Q: What chemical problem does this site on the DUF4062 domain-containing protein pose for a nanobody?

A: The surface is largely helical and mixes acidic side chains with exposed aromatic and aliphatic ones. A binder has to cover the nonpolar patches while leaving the nearby charges with partners or access to water. All structures and binding effects discussed here are computed, not measured.

Q: The target sequence is: MRHIRIFISSVQKELAEERRVIRDYVRRDALLHQFFDVFLFEDLPASDRRTDDVYLEEVGRCSIYMGILGNEYGSTDSTGLSPTEREFDHATAYGKTRLIFVKGTEDGGRDPKMMALIHKAGGQLIR

The starting nanobody is: QVQLVESGGGLVQPGGSLRLSCAASGSTSRRLPQGWYRQAPGKQRELVAHITRRGFPAYADSVKGRFTISRDNAKNTVYLQMNSLKPEDTAVYYCNEETYSSSASYYDGGGIYISWGQGTQVTVSS

Predicted starting complex, target first:
Amino acid sequence: MRHIRIFISSVQKELAEERRVIRDYVRRDALLHQFFDVFLFEDLPASDRRTDDVYLEEVGRCSIYMGILGNEYGSTDSTGLSPTEREFDHATAYGKTRLIFVKGTEDGGRDPKMMALIHKAGGQLIR
Amino acid sequence: QVQLVESGGGLVQPGGSLRLSCAASGSTSRRLPQGWYRQAPGKQRELVAHITRRGFPAYADSVKGRFTISRDNAKNTVYLQMNSLKPEDTAVYYCNEETYSSSASYYDGGGIYISWGQGTQVTVSS
Repeated sequence: MRHIRIFISSVQKELAEERRVIRDYVRRDALLHQFFDVFLFEDLPASDRRTDDVYLEEVGRCSIYMGILGNEYGSTDSTGLSPTEREFDHATAYGKTRLIFVKGTEDGGRDPKMMALIHKAGGQLIR
Repeated sequence: QVQLVESGGGLVQPGGSLRLSCAASGSTSRRLPQGWYRQAPGKQRELVAHITRRGFPAYADSVKGRFTISRDNAKNTVYLQMNSLKPEDTAVYYCNEETYSSSASYYDGGGIYISWGQGTQVTVSS
């Protein structure tokens, strides 16, 4: 039986618990674990995490891009993009199915760059 | 200074083909071009194709099946073979190289440094 690969994209430090809970829920559920496989970058061995651009390979291999957009934008690269936005842009360009969840119902305390990313994504609110 | 140099652009009729090249030159022999982006007038720069250091290619949906990215590691050169060109492919094409700043992980603010070439114009018009 083939598994549908899900790539979880979010600010790791802010949303570490949410990332783990989603992975564990899918793996423990009697139905979901038969059909889905969740990828978290932090689950890779340390040696693999040091290989350049492995995140792009995993975005390219996924069937579903799942974005979880919180308050923080994340650390920016030299062009001003966070890992989360880079992953979103690649998933969009590759035509992946995108499921976008926006944490919280208020924008108070939310980074302006994250608000811009949410707007770009056409965000779906999750309670 | 490391310099990325695109070549192979030009004017071509719809349905035609072009092959773009991107060579890395300068003081560092380990810098490999990795991606092609394009920017049409009035639009944001968009990803076209990417090839990872381990050789995994990926393509934007709009070019899949028509464009092929490849790399010659010995020459530090990345190619974009563009077939079945359409007027909507008209743009300035840029290659880039991504370099990670440290052994710190990509998520820990070590950052990705992106170098861009000067661009090469591709015009698809009858």

With each chain numbered sequentially, not by an antibody scheme, how do the two meet?

A: The binder's CDR2 lies along the target's D52 to R61, and its framework meets the target's A93 and Y94. CDR3 covers the target's F41, Y55, P83 and E87 and reaches the loop around S78.

Q: What happens with R53Y in CDR2 and Y106R in CDR3?

A: This variant is disfavored by the calculation, so the start remains the running best. The binder's R53 forms a salt bridge with the target's D52, while its Y106 rests on the target's Y55 and P83 and hydrogen-bonds to E87. The variant has no reliable pose, so neither replacement can be singled out.

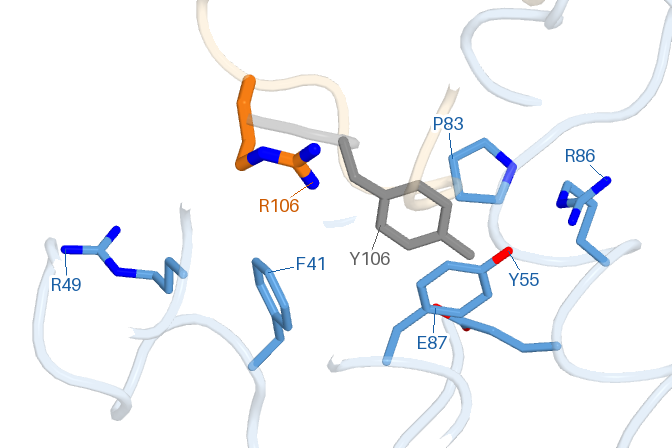
Y106R is laid onto the earlier pose near the target's Y55, P83 and E87, with the old side chain gray, the new one orange and target residues blue. In every panel, a dashed line is a polar contact in that particular model; the text follows the consensus of the predictions, so the two can differ.

Q: And R53G, F56Y and Y59P, all in CDR2?

A: Together they are predicted to diminish binding greatly. Glycine removes the side chain that pairs with the target's D52, and tyrosine adds a hydroxyl to a ring lying against the target's E57, G60 and R61. Proline constrains the backbone where the binder's Y59 only grazes the target. With no dependable pose, the cause is unresolved.

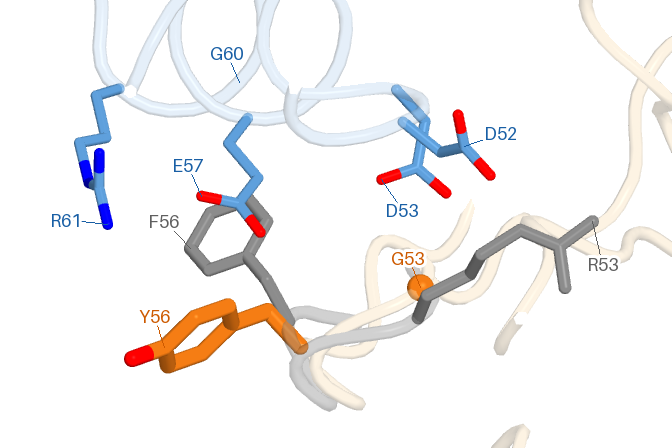
F56Y and R53G are laid onto the earlier pose beside the target's D52, D53, E57 and R61.

Q: What about I114V in CDR3?

A: It is about level by the score and is not kept. Both residues touch the target's T79 and hydrogen-bond to S78 through their own backbone, so isoleucine's extra carbon seems to add little.

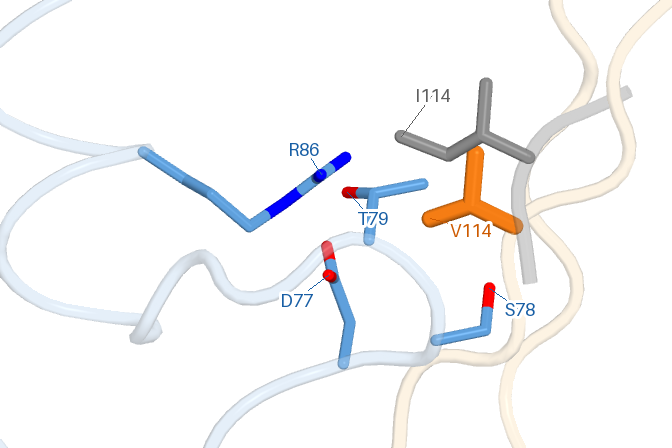
I114V is shown with the target's S78 and T79.

Q: How do Y100R and Y106I in CDR3 fare?

A: The calculation favors them, and they enter the running best. The binder's Y100 lies against the target's D52 and Y55; arginine gives up Y55 but forms a salt bridge with D52. At binder position 106, isoleucine keeps the nonpolar contact with the target's Y55 and P83 while losing tyrosine's hydrogen bonds to E87 and the P83 backbone. Either substitution could be responsible for the gain.

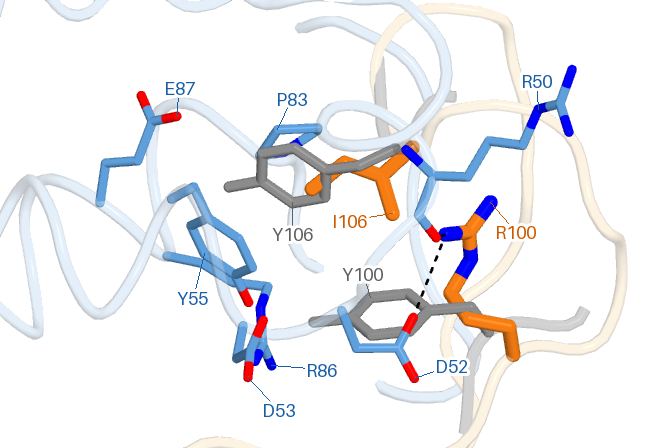
Y106I and Y100R are shown with the target's D52, Y55, P83 and E87.

Q: What does A58L do in CDR2?

A: It is predicted to boost binding and is carried forward. Alanine reaches only the target's Y94, whereas leucine also meets L56 and G60. The longer side chain probably fills a nonpolar gap between the two target helices, though neighboring contacts shift too.

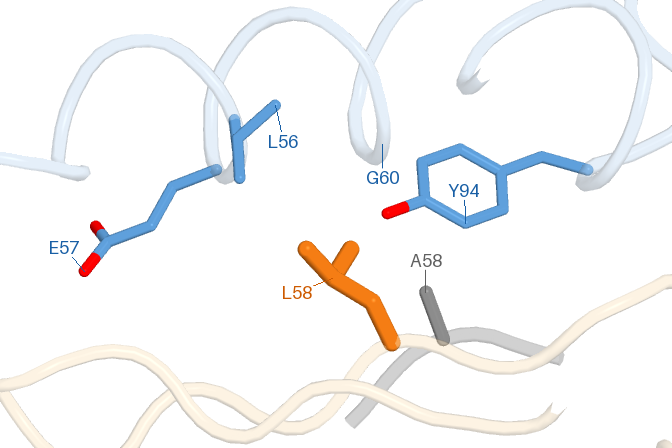
A58L is shown with the target's L56, G60 and Y94.

Q: And G109P in CDR3?

A: The calculation finds little difference, so glycine stays. It only brushes the target's S75, and proline only brushes K13 and S75. Stiffening the loop at this fringe of the interface brings no evident benefit.

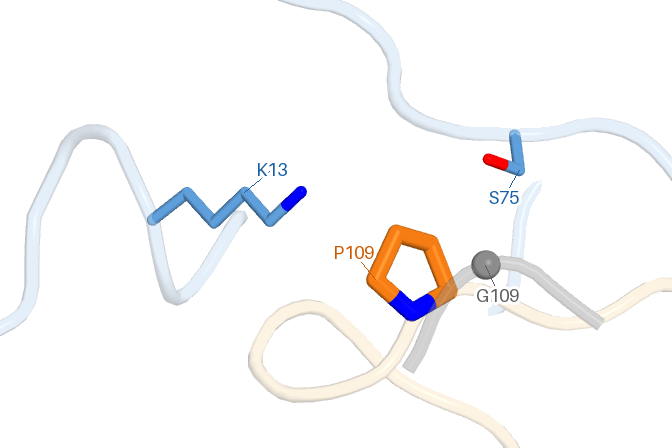
G109P is shown near the target's K13 and S75.

Q: What about Y59L in CDR2 with T99N and G111D in CDR3?

A: The variant is superior by the score, and all three join the running best. The binder's G111 has no lasting target contact, but aspartate settles against the target's D77 and S78 and hydrogen-bonds to the side chain and backbone of S78. Those bonds may outweigh the repulsion from D77. Binder positions 59 and 99 hardly engage the target before or after, so D111 is the likeliest contributor, although it is not tested alone.

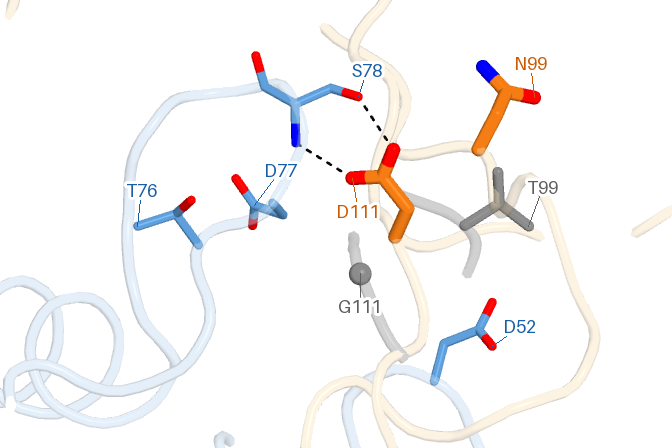
G111D and T99N are shown with the target's D52, D77 and S78.

Q: What comes of R100Y, which restores the starting residue in CDR3?

A: Binding is predicted to get a boost, and the running best takes tyrosine back. Arginine concentrates on the target's D52, with a salt bridge and a hydrogen bond to its backbone. Tyrosine spreads across the target's T51, D52, D53 and Y55 and hydrogen-bonds to Y55. Broad coverage seems worth more here than an ion pair, which must compete with water. This also hints that Y106I drove the earlier paired gain, though the surrounding sequence has since changed.

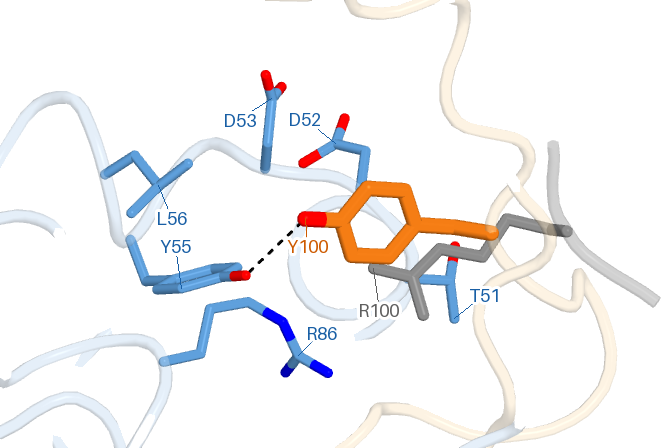
R100Y is shown with the target's T51, D52, D53 and Y55.

Q: And A104S with I106Y, both in CDR3?

A: The pair is inferior by the score and is dropped. Tyrosine at binder position 106 regains its hydrogen bonds to the target's E87 and P83 backbone and also touches F41, while position 104 stays marginal. The binder's Y107 loses its packing against the target's E87, so the adjacent tyrosines may compete. The contacts do not clearly explain the decline, and the serine could share in it.

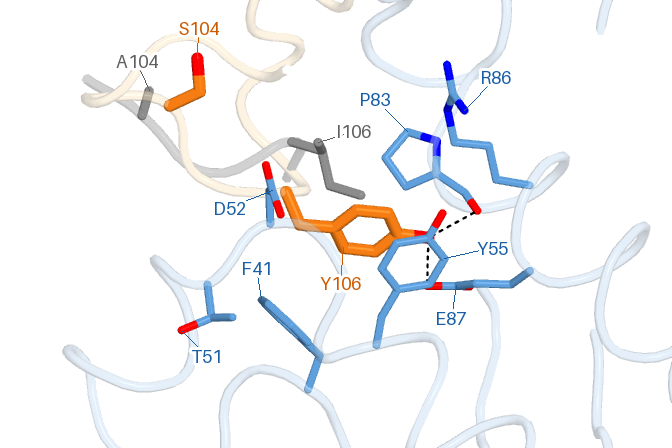
I106Y and A104S are shown with the target's F41, Y55, P83 and E87.

Q: How does R53K in CDR2 compare?

A: Predicted binding is essentially unchanged, and arginine stays. Lysine loses the salt bridge with the target's D52 but rests against D53 and keeps the hydrogen bond from its own backbone to that residue. The salt bridge appears dispensable, at least with another long, positive side chain in place.

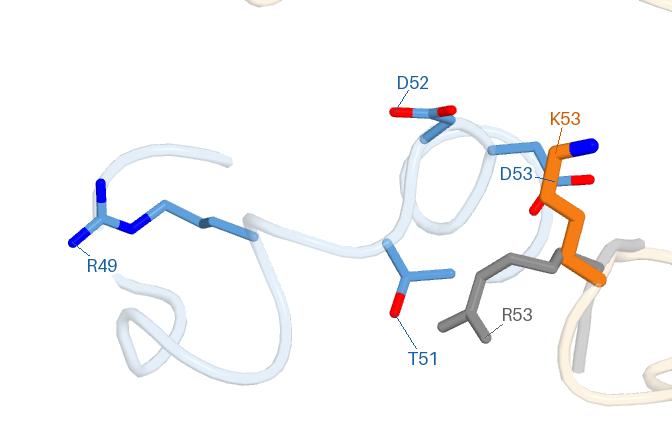
R53K is shown with the target's D52 and D53.

Q: What about L58V in CDR2?

A: The calculation strongly disfavors it, so leucine remains. Valine touches the target's G60 and Y94 but no longer reaches L56. Alanine also misses L56, which suggests that being nonpolar is not enough: the side chain needs the length to span from the target's Y94 to L56.

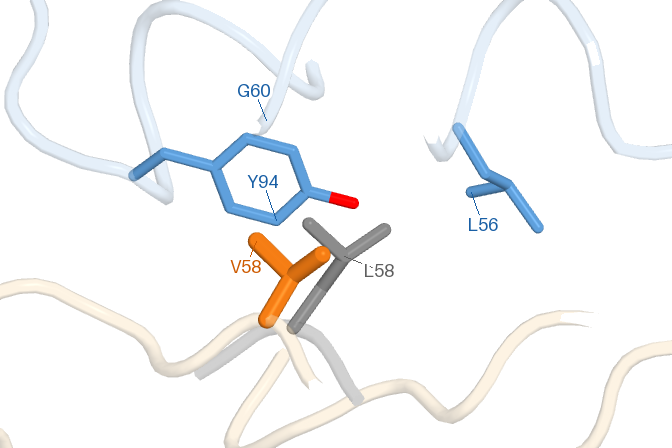
L58V is shown with the target's L56, G60 and Y94.

Q: And Y107L in CDR3?

A: It is far inferior by the score and is set aside. The binder's Y107 sits against the target's Q12, F41, P83 and E87 and hydrogen-bonds to E87, while leucine retains only F41. The binder's Y100 also loses its hold on the target's Y55. The ring and its hydroxyl probably both fill this spot and steady the rest of the loop.

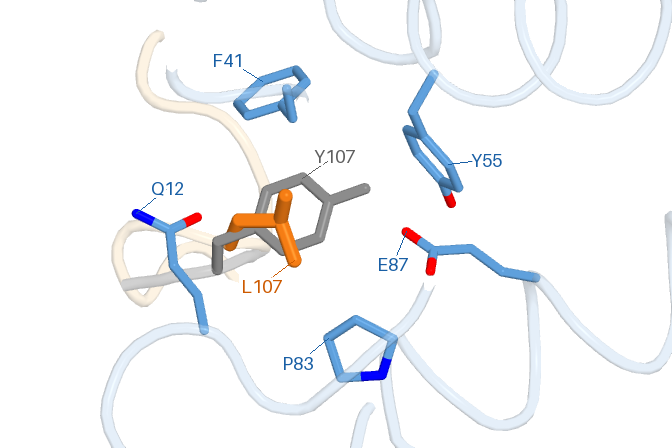
Y107L is shown with the target's Q12, F41, P83 and E87.

Q: What happens with L58F in CDR2 plus Y100N and Y107F in CDR3?

A: A large drop in binding is predicted, and the running best stands. The variant puts a bulkier group where leucine fits against the target's L56 and Y94, removes the ring covering Y55, and deletes the hydroxyl that bonds to E87. Any of these could matter, and no trustworthy pose emerges to separate them.

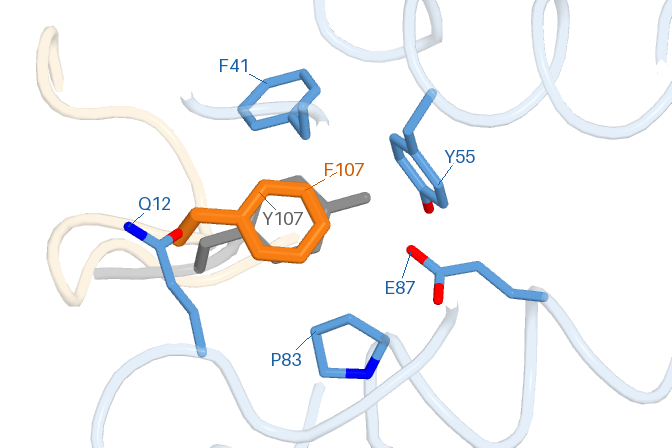
Y107F is shown with the target's Q12, F41, P83 and E87.

Q: And I51L with F56E in CDR2?

A: They are heavily disfavored by the calculation and are not adopted. The binder's I51 scarcely meets the target, but its F56 lies on the target's E57 and R61. Glutamate could pair with R61, yet it removes the ring and brings negative charge near E57. That explanation is tentative, since the pose is uncertain and I51L could affect the nanobody's own packing.

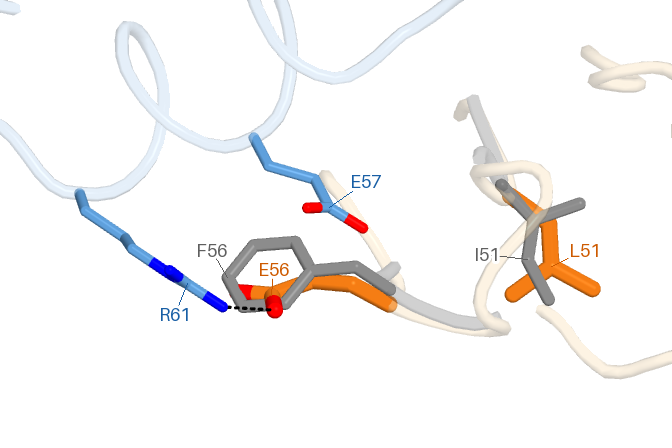
F56E and I51L are shown with the target's E57 and R61.

Q: What about T52N and F56L in CDR2 with Y107W in CDR3?

A: By the score this variant is much inferior, and it is discarded. The binder's T52 hydrogen-bonds to the target's E57, with F56 packed alongside, and both change shape. Tryptophan is larger than the binder's Y107 and lacks its hydroxyl for the target's E87. The complex cannot be placed with confidence, so the individual effects are unknown.

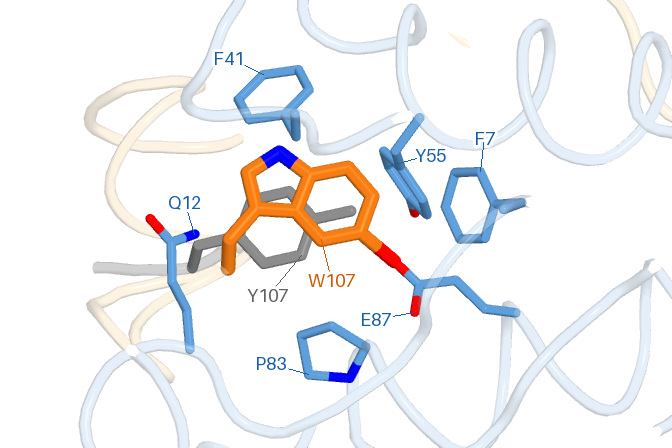
Y107W is shown with the target's Q12, F41, P83 and E87.

Q: And R53W in CDR2 with S105Y in CDR3?

A: These are predicted to diminish binding sharply, and neither is kept. The binder's S105 is peripheral, and tyrosine there gains contact with the target's F41 and T51. Tryptophan at binder position 53, however, loses both the salt bridge to the target's D52 and the backbone hydrogen bond to D53. The binder's H50 loses its bond to the target's D53 too. Since lysine is tolerated without the salt bridge, disruption around D53 is the more plausible cause, though S105Y is not excluded.

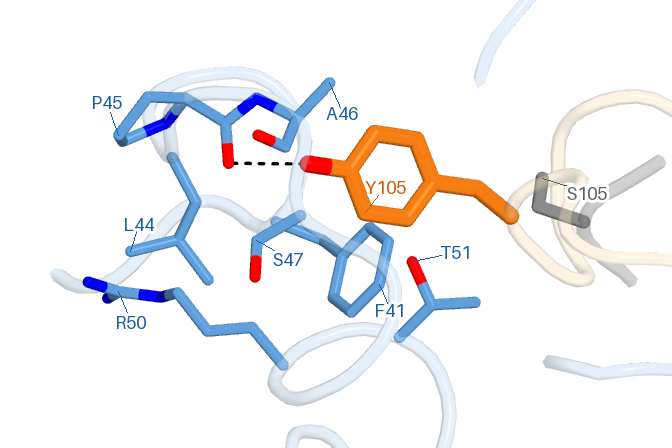
S105Y is shown with the target's F41, R50 and T51.

Q: Which design comes out best overall?

A: It is the one reached with R100Y, differing from the start by A58L, Y59L, T99N, Y106I and G111D. It is far superior to the start by the score, and its interface is predicted with confidence.

Its sequence is: QVQLVESGGGLVQPGGSLRLSCAASGSTSRRLPQGWYRQAPGKQRELVAHITRRGFPLLADSVKGRFTISRDNAKNTVYLQMNSLKPEDTAVYYCNEENYSSSASIYDGGDIYISWGQGTQVTVSS

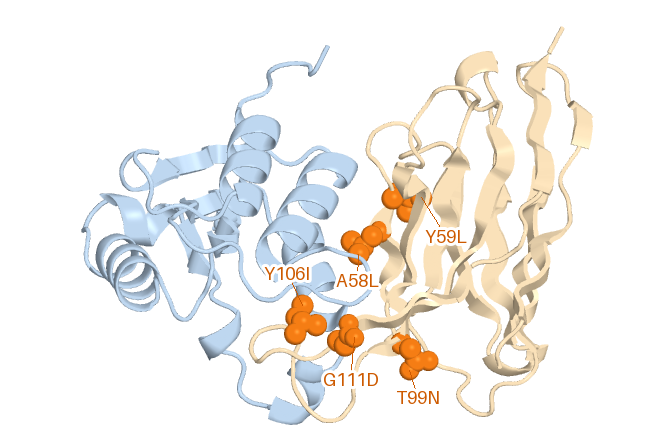
The whole final complex is shown with the target pale blue, the binder pale orange and the side chains that differ from the start as orange spheres.

Q: What does this target want from a binder?

A: The predictions favor side chains that fit its nonpolar patches, with hydrogen bonds at their edges. The clearest preferences are leucine at binder position 58, spanning the target's L56 and Y94; tyrosine at 100, covering T51 to Y55; and tyrosine at 107, lying on F41 and P83 and bonding to E87.

With less certainty, they favor isoleucine at binder position 106 and aspartate at 111, the latter bonding to the target's S78. They also support keeping the binder's T52 and F56 against the target's E57, and arginine or lysine at binder position 53 beside the target's D53. Binder positions 109 and 114 tolerate the substitutions tried.

The predictions argue against shortening the binder's L58, replacing its Y107 with an aliphatic residue, or trading the broad contact of its Y100 for a salt bridge, even on so acidic a surface.